# A minibinder against the HicA toxin of Roseococcus

The starting design was an 81-residue helical minibinder that lay against HicA, the toxin of a toxin-antitoxin pair, mainly through helix 2 and the loop after helix 3. All structures and binding effects described here were computed, not measured in a laboratory.

Target sequence: MNHRHRKVLHGIFSHPLNHNLDPRAVEHVLEELGAELSHTGHGALAVKLGEERGSFHLGSGSVGGDEVMRLRKLIAAAGVEPERDYPL

Starting design: SNPRAVRLAREVARALRAGASMSEVNRLRLKVKAALRKLEDERLRRRLTDIISEGPPDDSPRNRRAGLEGAEEVARIVEAQ

Co-folded model of the target and the binder:
Amino acid sequence: MNHRHRKVLHGIFSHPLNHNLDPRAVEHVLEELGAELSHTGHGALAVKLGEERGSFHLGSGSVGGDEVMRLRKLIAAAGVEPERDYPL
Amino acid sequence: SNPRAVRLAREVARALRAGASMSEVNRLRLKVKAALRKLEDERLRRRLTDIISEGPPDDSPRNRRAGLEGAEEVARIVEAQ
């Protein structure tokens, strides 16, 4: 994972909540983490990351705050720790 | 005994040897990390988790070889437990 995408991953976990996350960059980060992705229609993205599963509407502008919180939960539950596993 | 972690670590090594994408390799690495959670020795678990991880952002043949050697090392260490 390159430095740009590592910054996006760290941005998912930033405090205060980041309202400027690009949905396409987030999708690429998920893929590079090893997620299995499926577009299920109507803007829904099915994600399997390790043993964790979720469905997300990442949108077209920036990722909404509720979706960012749900992404944090999925990524952390899958055993990814951004500072440990993907240092900047 | 942790035969699942051994098998999965060997799958990571095979995927790296075969030139698999970093996405596919990282998918397998997550399975290894999940299997390593069975280890009660926290220091060993952290060490093995670090060894199996992607490492620095450099997709060179040297870093792919280091990743392959690390996955084989994880398999050897866990099998010896």

Along binder helix 2, Ser23 and Asn26 hydrogen-bonded to the backbone of target Glu31 and Glu32, Arg27 and Leu30 rested on the target's strands and adjoining loops, and Lys33 formed a salt bridge with target Asp85. The binder's loop reached Met1, Arg6 and Tyr86, near the target's two ends. Each round edited the incumbent, the best design up to that point.

## Helix 2 and the target's acidic residues

Round 1 examined A34S, at a helix 2 alanine that only grazed target Glu51. Predicted binding was essentially unaffected, and the edit was not kept. The serine hydrogen-bonded to Glu51, but such a bond may do little more than replace one with water.

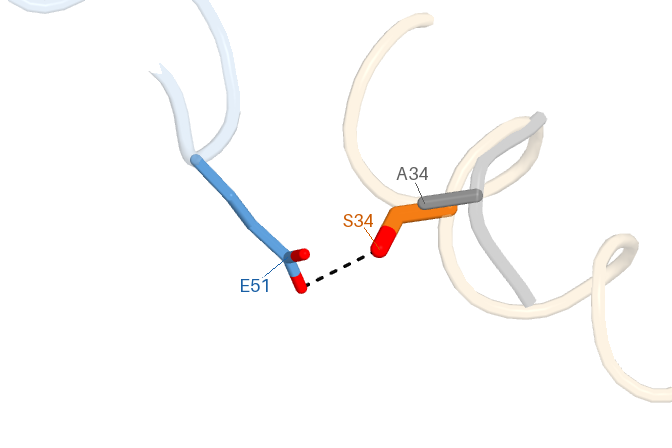
A34S beside target Glu51, with the old side chain gray, the new one orange and target residues blue, as in all close-ups. The close-ups each come from a single predicted structure, whose polar contacts are dashed; only those that persist from model to model count as bonds in the text.

Round 2 tried N26D/R27E, where Asn26 had bonded to the backbone of target Glu32 and Arg27 had lain against target Gly34 and Glu36. The swap left a far weaker predicted binder and was discarded. The model could not place it reliably. Added carboxylates were probably repelled by this acidic surface, and aspartate also lacks asparagine's donor group.

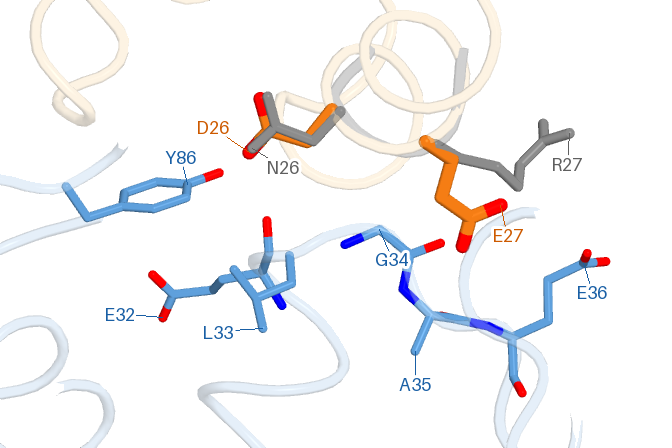
N26D/R27E laid onto the earlier pose, near target Glu32, Gly34 and Glu36.

Round 3 made S23N/R27S, changing Arg27 along with the serine bonded to the backbone of target Glu31. Per the model, binding moved neither up nor down, and the incumbent stayed. Asn23 made only faint contact, while Ser27 hydrogen-bonded to the backbone of target Gly34. Arginine therefore seemed dispensable at 27, at least in this pairing.

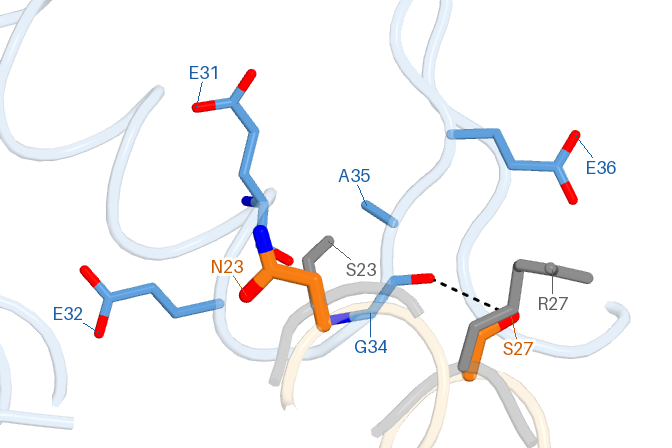
S23N/R27S near target Glu31, Gly34 and Glu36.

## Helix 3, the loop and the target's termini

Round 4 combined K33H/P57R. Lys33 had paired with target Asp85, close to the like charge of Arg84, and Pro57 in the loop had leaned on target Arg6. Our model estimated that the pair diminished binding, so it was dropped. Arg57 bonded to the backbone of target Met1, Arg84 and Asp85, but His33 merely brushed Arg84. The lost salt bridge may have outweighed the new contacts.

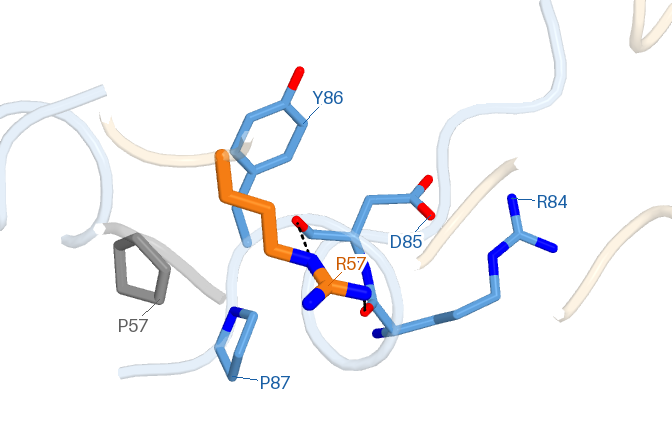
P57R near target Arg84 through Pro87, with the old binder laid onto the new pose.

Round 5 introduced D50E/E54I. Asp50 in helix 3 had hardly reached target Arg84, while Glu54 in the loop had bonded to the backbone of target Met1 and touched Tyr86. The pair was expected to improve binding and became the incumbent. Glu50 stayed marginal and Ile54 held no lasting contact, but binder Asp58 gained a salt bridge with target Arg6. The benefit may have come indirectly, from a resettled loop.

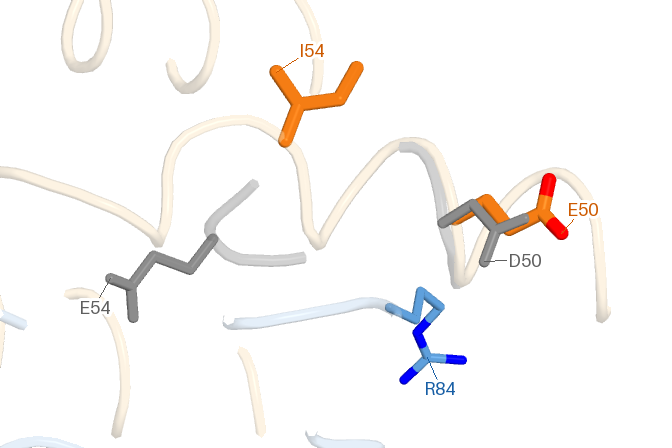
D50E/E54I near target Arg84, with the old binder laid onto the new pose.

Round 6 examined S53A/P57K. In the incumbent, Ser53 of helix 3 hydrogen-bonded to target Asp85, and Pro57 made a backbone bond with target Met1. Predicted binding was greatly diminished, and neither edit was kept. Ala53 lost its hydrogen bond, while Lys57 kept the Met1 bond and added contacts with target Arg6 and Pro87. A positive charge beside Arg6 may have been costly, as may the missing hydroxyl.

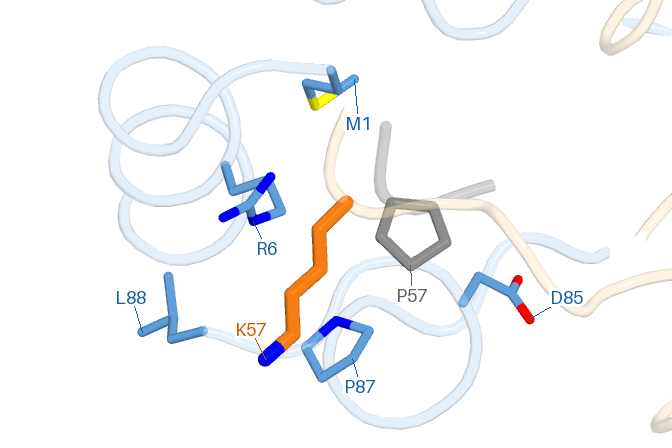
P57K near target Met1, Arg6 and Pro87.

Round 7 tested K33R/E50A. Lys33 now bonded to the backbone of target Gly79 as well as pairing with Asp85, and Glu50 skimmed target Arg84. The swap gave a much weaker predicted binder and was set aside. No trustworthy pose emerged. A bulkier cation might fit poorly beside Arg84, and removing Glu50 might have left that charge less well balanced.

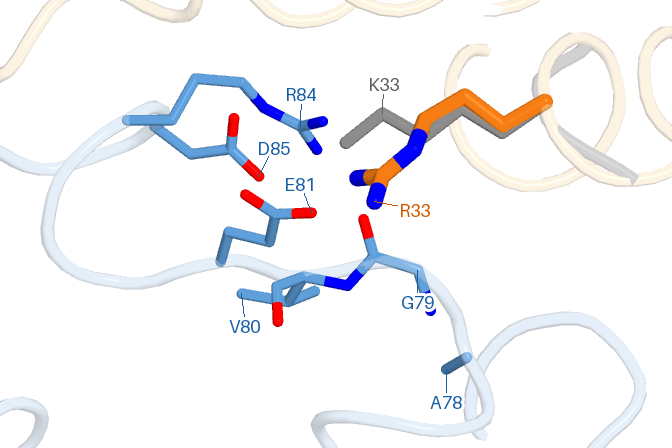
K33R laid onto the earlier pose, near target Gly79, Arg84 and Asp85.

Round 8 replaced adjacent loop prolines with P56V/P57S. Pro56 had rested on target Tyr86, and Pro57 had held the backbone bond to target Met1. Per the model, binding moved upward, and this became the incumbent. Val56 lay against target Asp85 and Tyr86, while Ser57 kept the Met1 bond, touched Tyr86 and bonded through its backbone to Arg6. Binder Lys33 settled against target Gly79, though Asn26 lost a bond to Tyr86. Removing the prolines plausibly let the loop fit more closely.

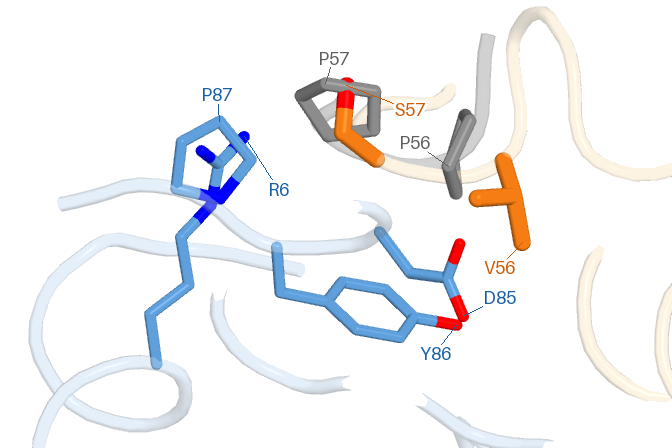
P56V/P57S near target Arg6, Asp85 and Tyr86.

## Helix 2 and the loop around target Met1 and Tyr86

Round 9 made M22Y, at a helix 2 methionine with no consistent contact. Our model estimated that it boosted binding, and it was carried forward. Tyr22 lay against target Met1 and hydrogen-bonded to its backbone, although binder Ser57 lost touch with target Tyr86. The ring and hydroxyl together probably turned an idle position into an anchor.

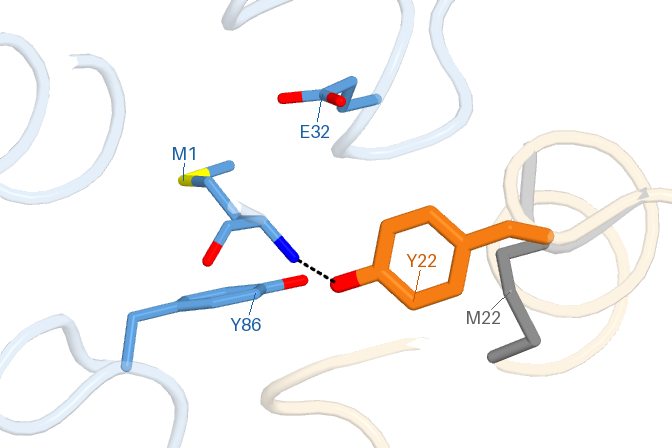
M22Y near target Met1, Glu32 and Tyr86.

Round 10 paired S23N/V56W. Ser23 had bonded to the backbone of target Glu31, and Val56 had sat against target Asp85 and Tyr86. The pair was expected to weaken binding sharply and was rejected. Asn23 touched Glu31 without the bond, Trp56 hydrogen-bonded to Tyr86, and binder Arg37 lost a bond to the backbone of target Ala77. Since S23N had been tolerated in round 3, tryptophan's bulk was the likelier cause.

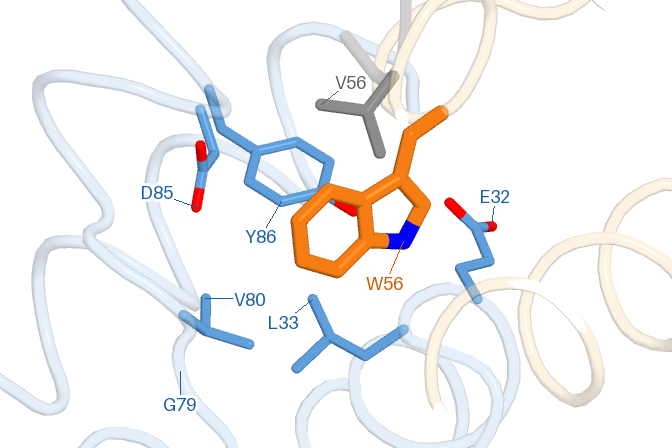
V56W near target Asp85 and Tyr86.

Round 11 examined V56G, removing the side chain that met target Asp85 and Tyr86. Computed binding was about unchanged, so Val56 stayed. Glycine scarcely reached either residue, and binder Arg37 again lost its bond, but Ser53 bonded to Asp85. Valine's contacts were apparently modest or easily compensated.

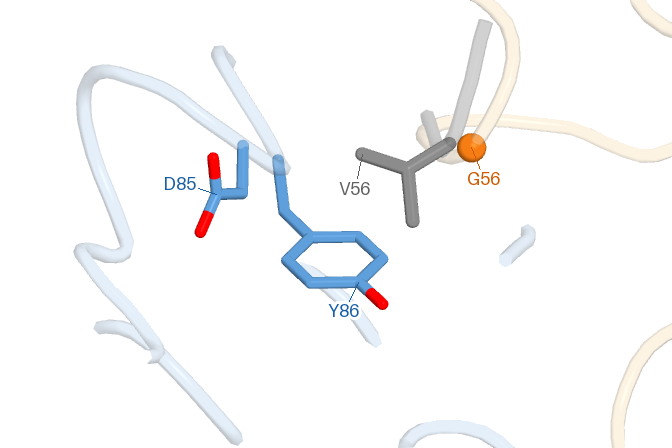
V56G beside target Asp85 and Tyr86.

## The flanks of the interface

Round 12 tried R27H/E50F, where Arg27 had covered target Gly34 and Glu36 and Glu50 had sat at the fringe of target Arg84. The swap left a far weaker predicted binder and was not kept. Its pose was too uncertain to interpret. As in round 7, the acid at 50 had been removed, hinting that it mattered, but each time another edit came with it.

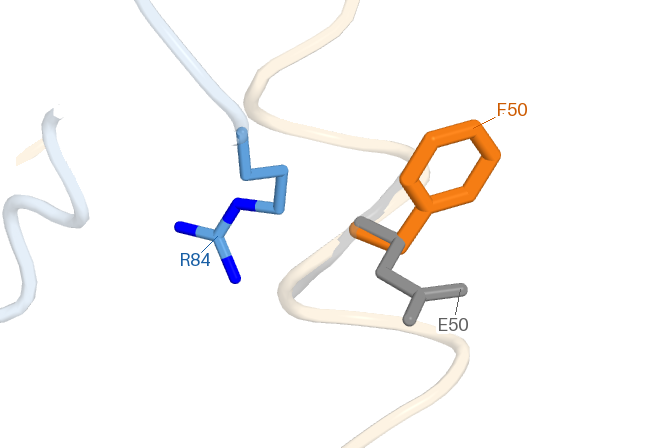
E50F laid onto the earlier pose, near target Arg84.

Round 13 made L30I/S57H. Leu30 had nestled against target Leu49 and Gly50, and Ser57 had made backbone bonds to target Met1 and Arg6. Per the model, binding moved downward, and the incumbent stood. Ile30 retained the same partners, while His57 kept the Met1 bond and touched target Tyr86 but lost the Arg6 bond. That loss could explain the decline, as could the lower helix propensity of isoleucine.

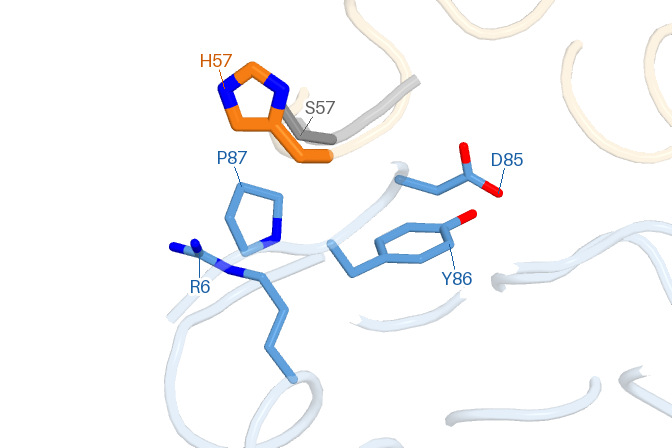
S57H near target Arg6 and Tyr86.

Round 14 combined R4D/R37L. Arg4 in helix 1 had just grazed target Glu51, and Arg37 in helix 2 had bonded to the backbone of target Ala77. Our model estimated that the pair greatly diminished binding, and it was dropped. Neither new residue held a contact. The Ala77 bond had gone without penalty in round 11, so a more negative binder facing acidic target residues was perhaps the larger problem.

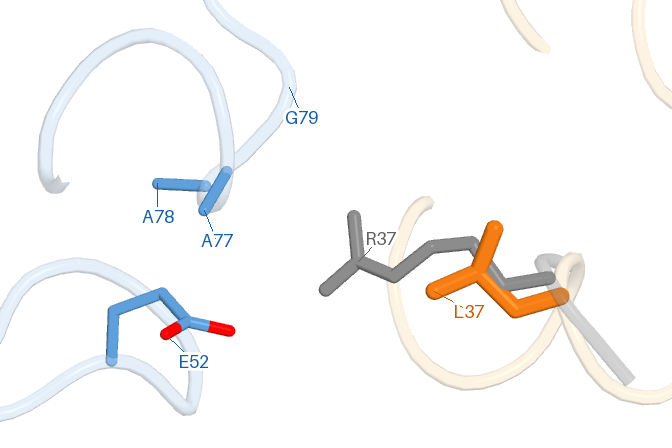
R37L near target Glu52, Ala77 and Gly79.

## Positions facing the target's termini

Round 15 tested Y22W, replacing the tyrosine that touched and bonded to target Met1. It was expected to weaken binding, and Tyr22 was retained. Trp22 found no stable contact and binder Ser57 lost its bond to target Arg6, although Ser53 gained one to target Arg84. An aromatic ring alone seemed insufficient without tyrosine's shape and hydroxyl.

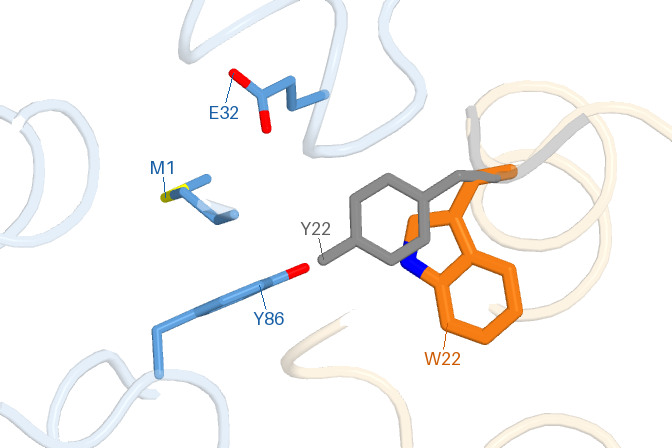
Y22W near target Met1, Glu32 and Tyr86.

Round 16 examined S53V, at a serine that by then only brushed target Arg84 and Asp85. Predicted binding was largely unaffected, and the edit was not adopted. Val53 was equally peripheral. Binder Leu30 gained contact with target Gly34 while Lys33 no longer pressed against Gly79, suggesting a small, even trade.

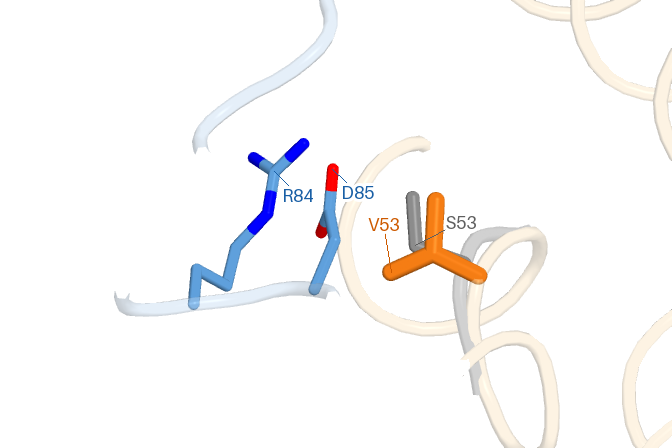
S53V near target Arg84 and Asp85.

## The final design

The best design came from round 9 and carried M22Y/D50E/E54I/P56V/P57S. Its predicted binding was far better than that of the start, and its interface was modelled with confidence.

Final sequence: SNPRAVRLAREVARALRAGASYSEVNRLRLKVKAALRKLEDERLRRRLTEIISIGVSDDSPRNRRAGLEGAEEVARIVEAQ

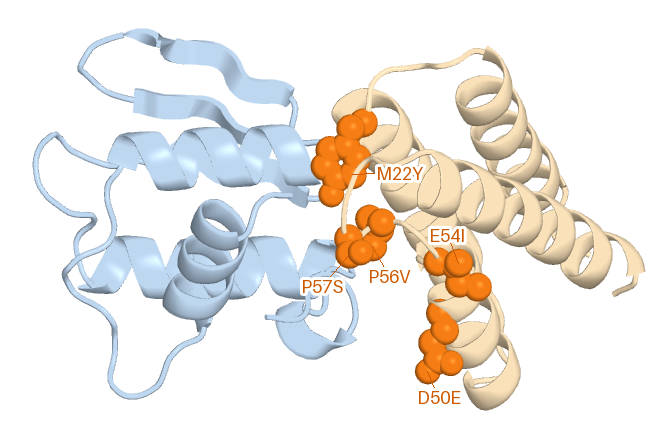
The final complex, with the target pale blue, the binder pale orange and side chains that differ from the start as orange spheres.

## What the target wants from a binder

The predictions favored tyrosine at binder position 22, over methionine or tryptophan, to hold target Met1. The rest of helix 2 carried the interface with neutral hydrogen-bond donors at 23 and 26, leucine at 30 against target Leu49, lysine at 33 for target Asp85 and Gly79, and arginine at 37 near target Ala77. In the loop, the favored arrangement was a small residue at 56, serine at 57 with backbone bonds to target Met1 and Arg6, and aspartate at 58 opposite Arg6. Positions 34 and 53 tolerated serine and valine, respectively.

The predictions argued against adding acids opposite target Glu32, Glu36 or Glu51, putting large or basic side chains at 56 and 57, and replacing Lys33 or removing the acid at 50. These cautions came from paired edits, so each single substitution's share remained uncertain.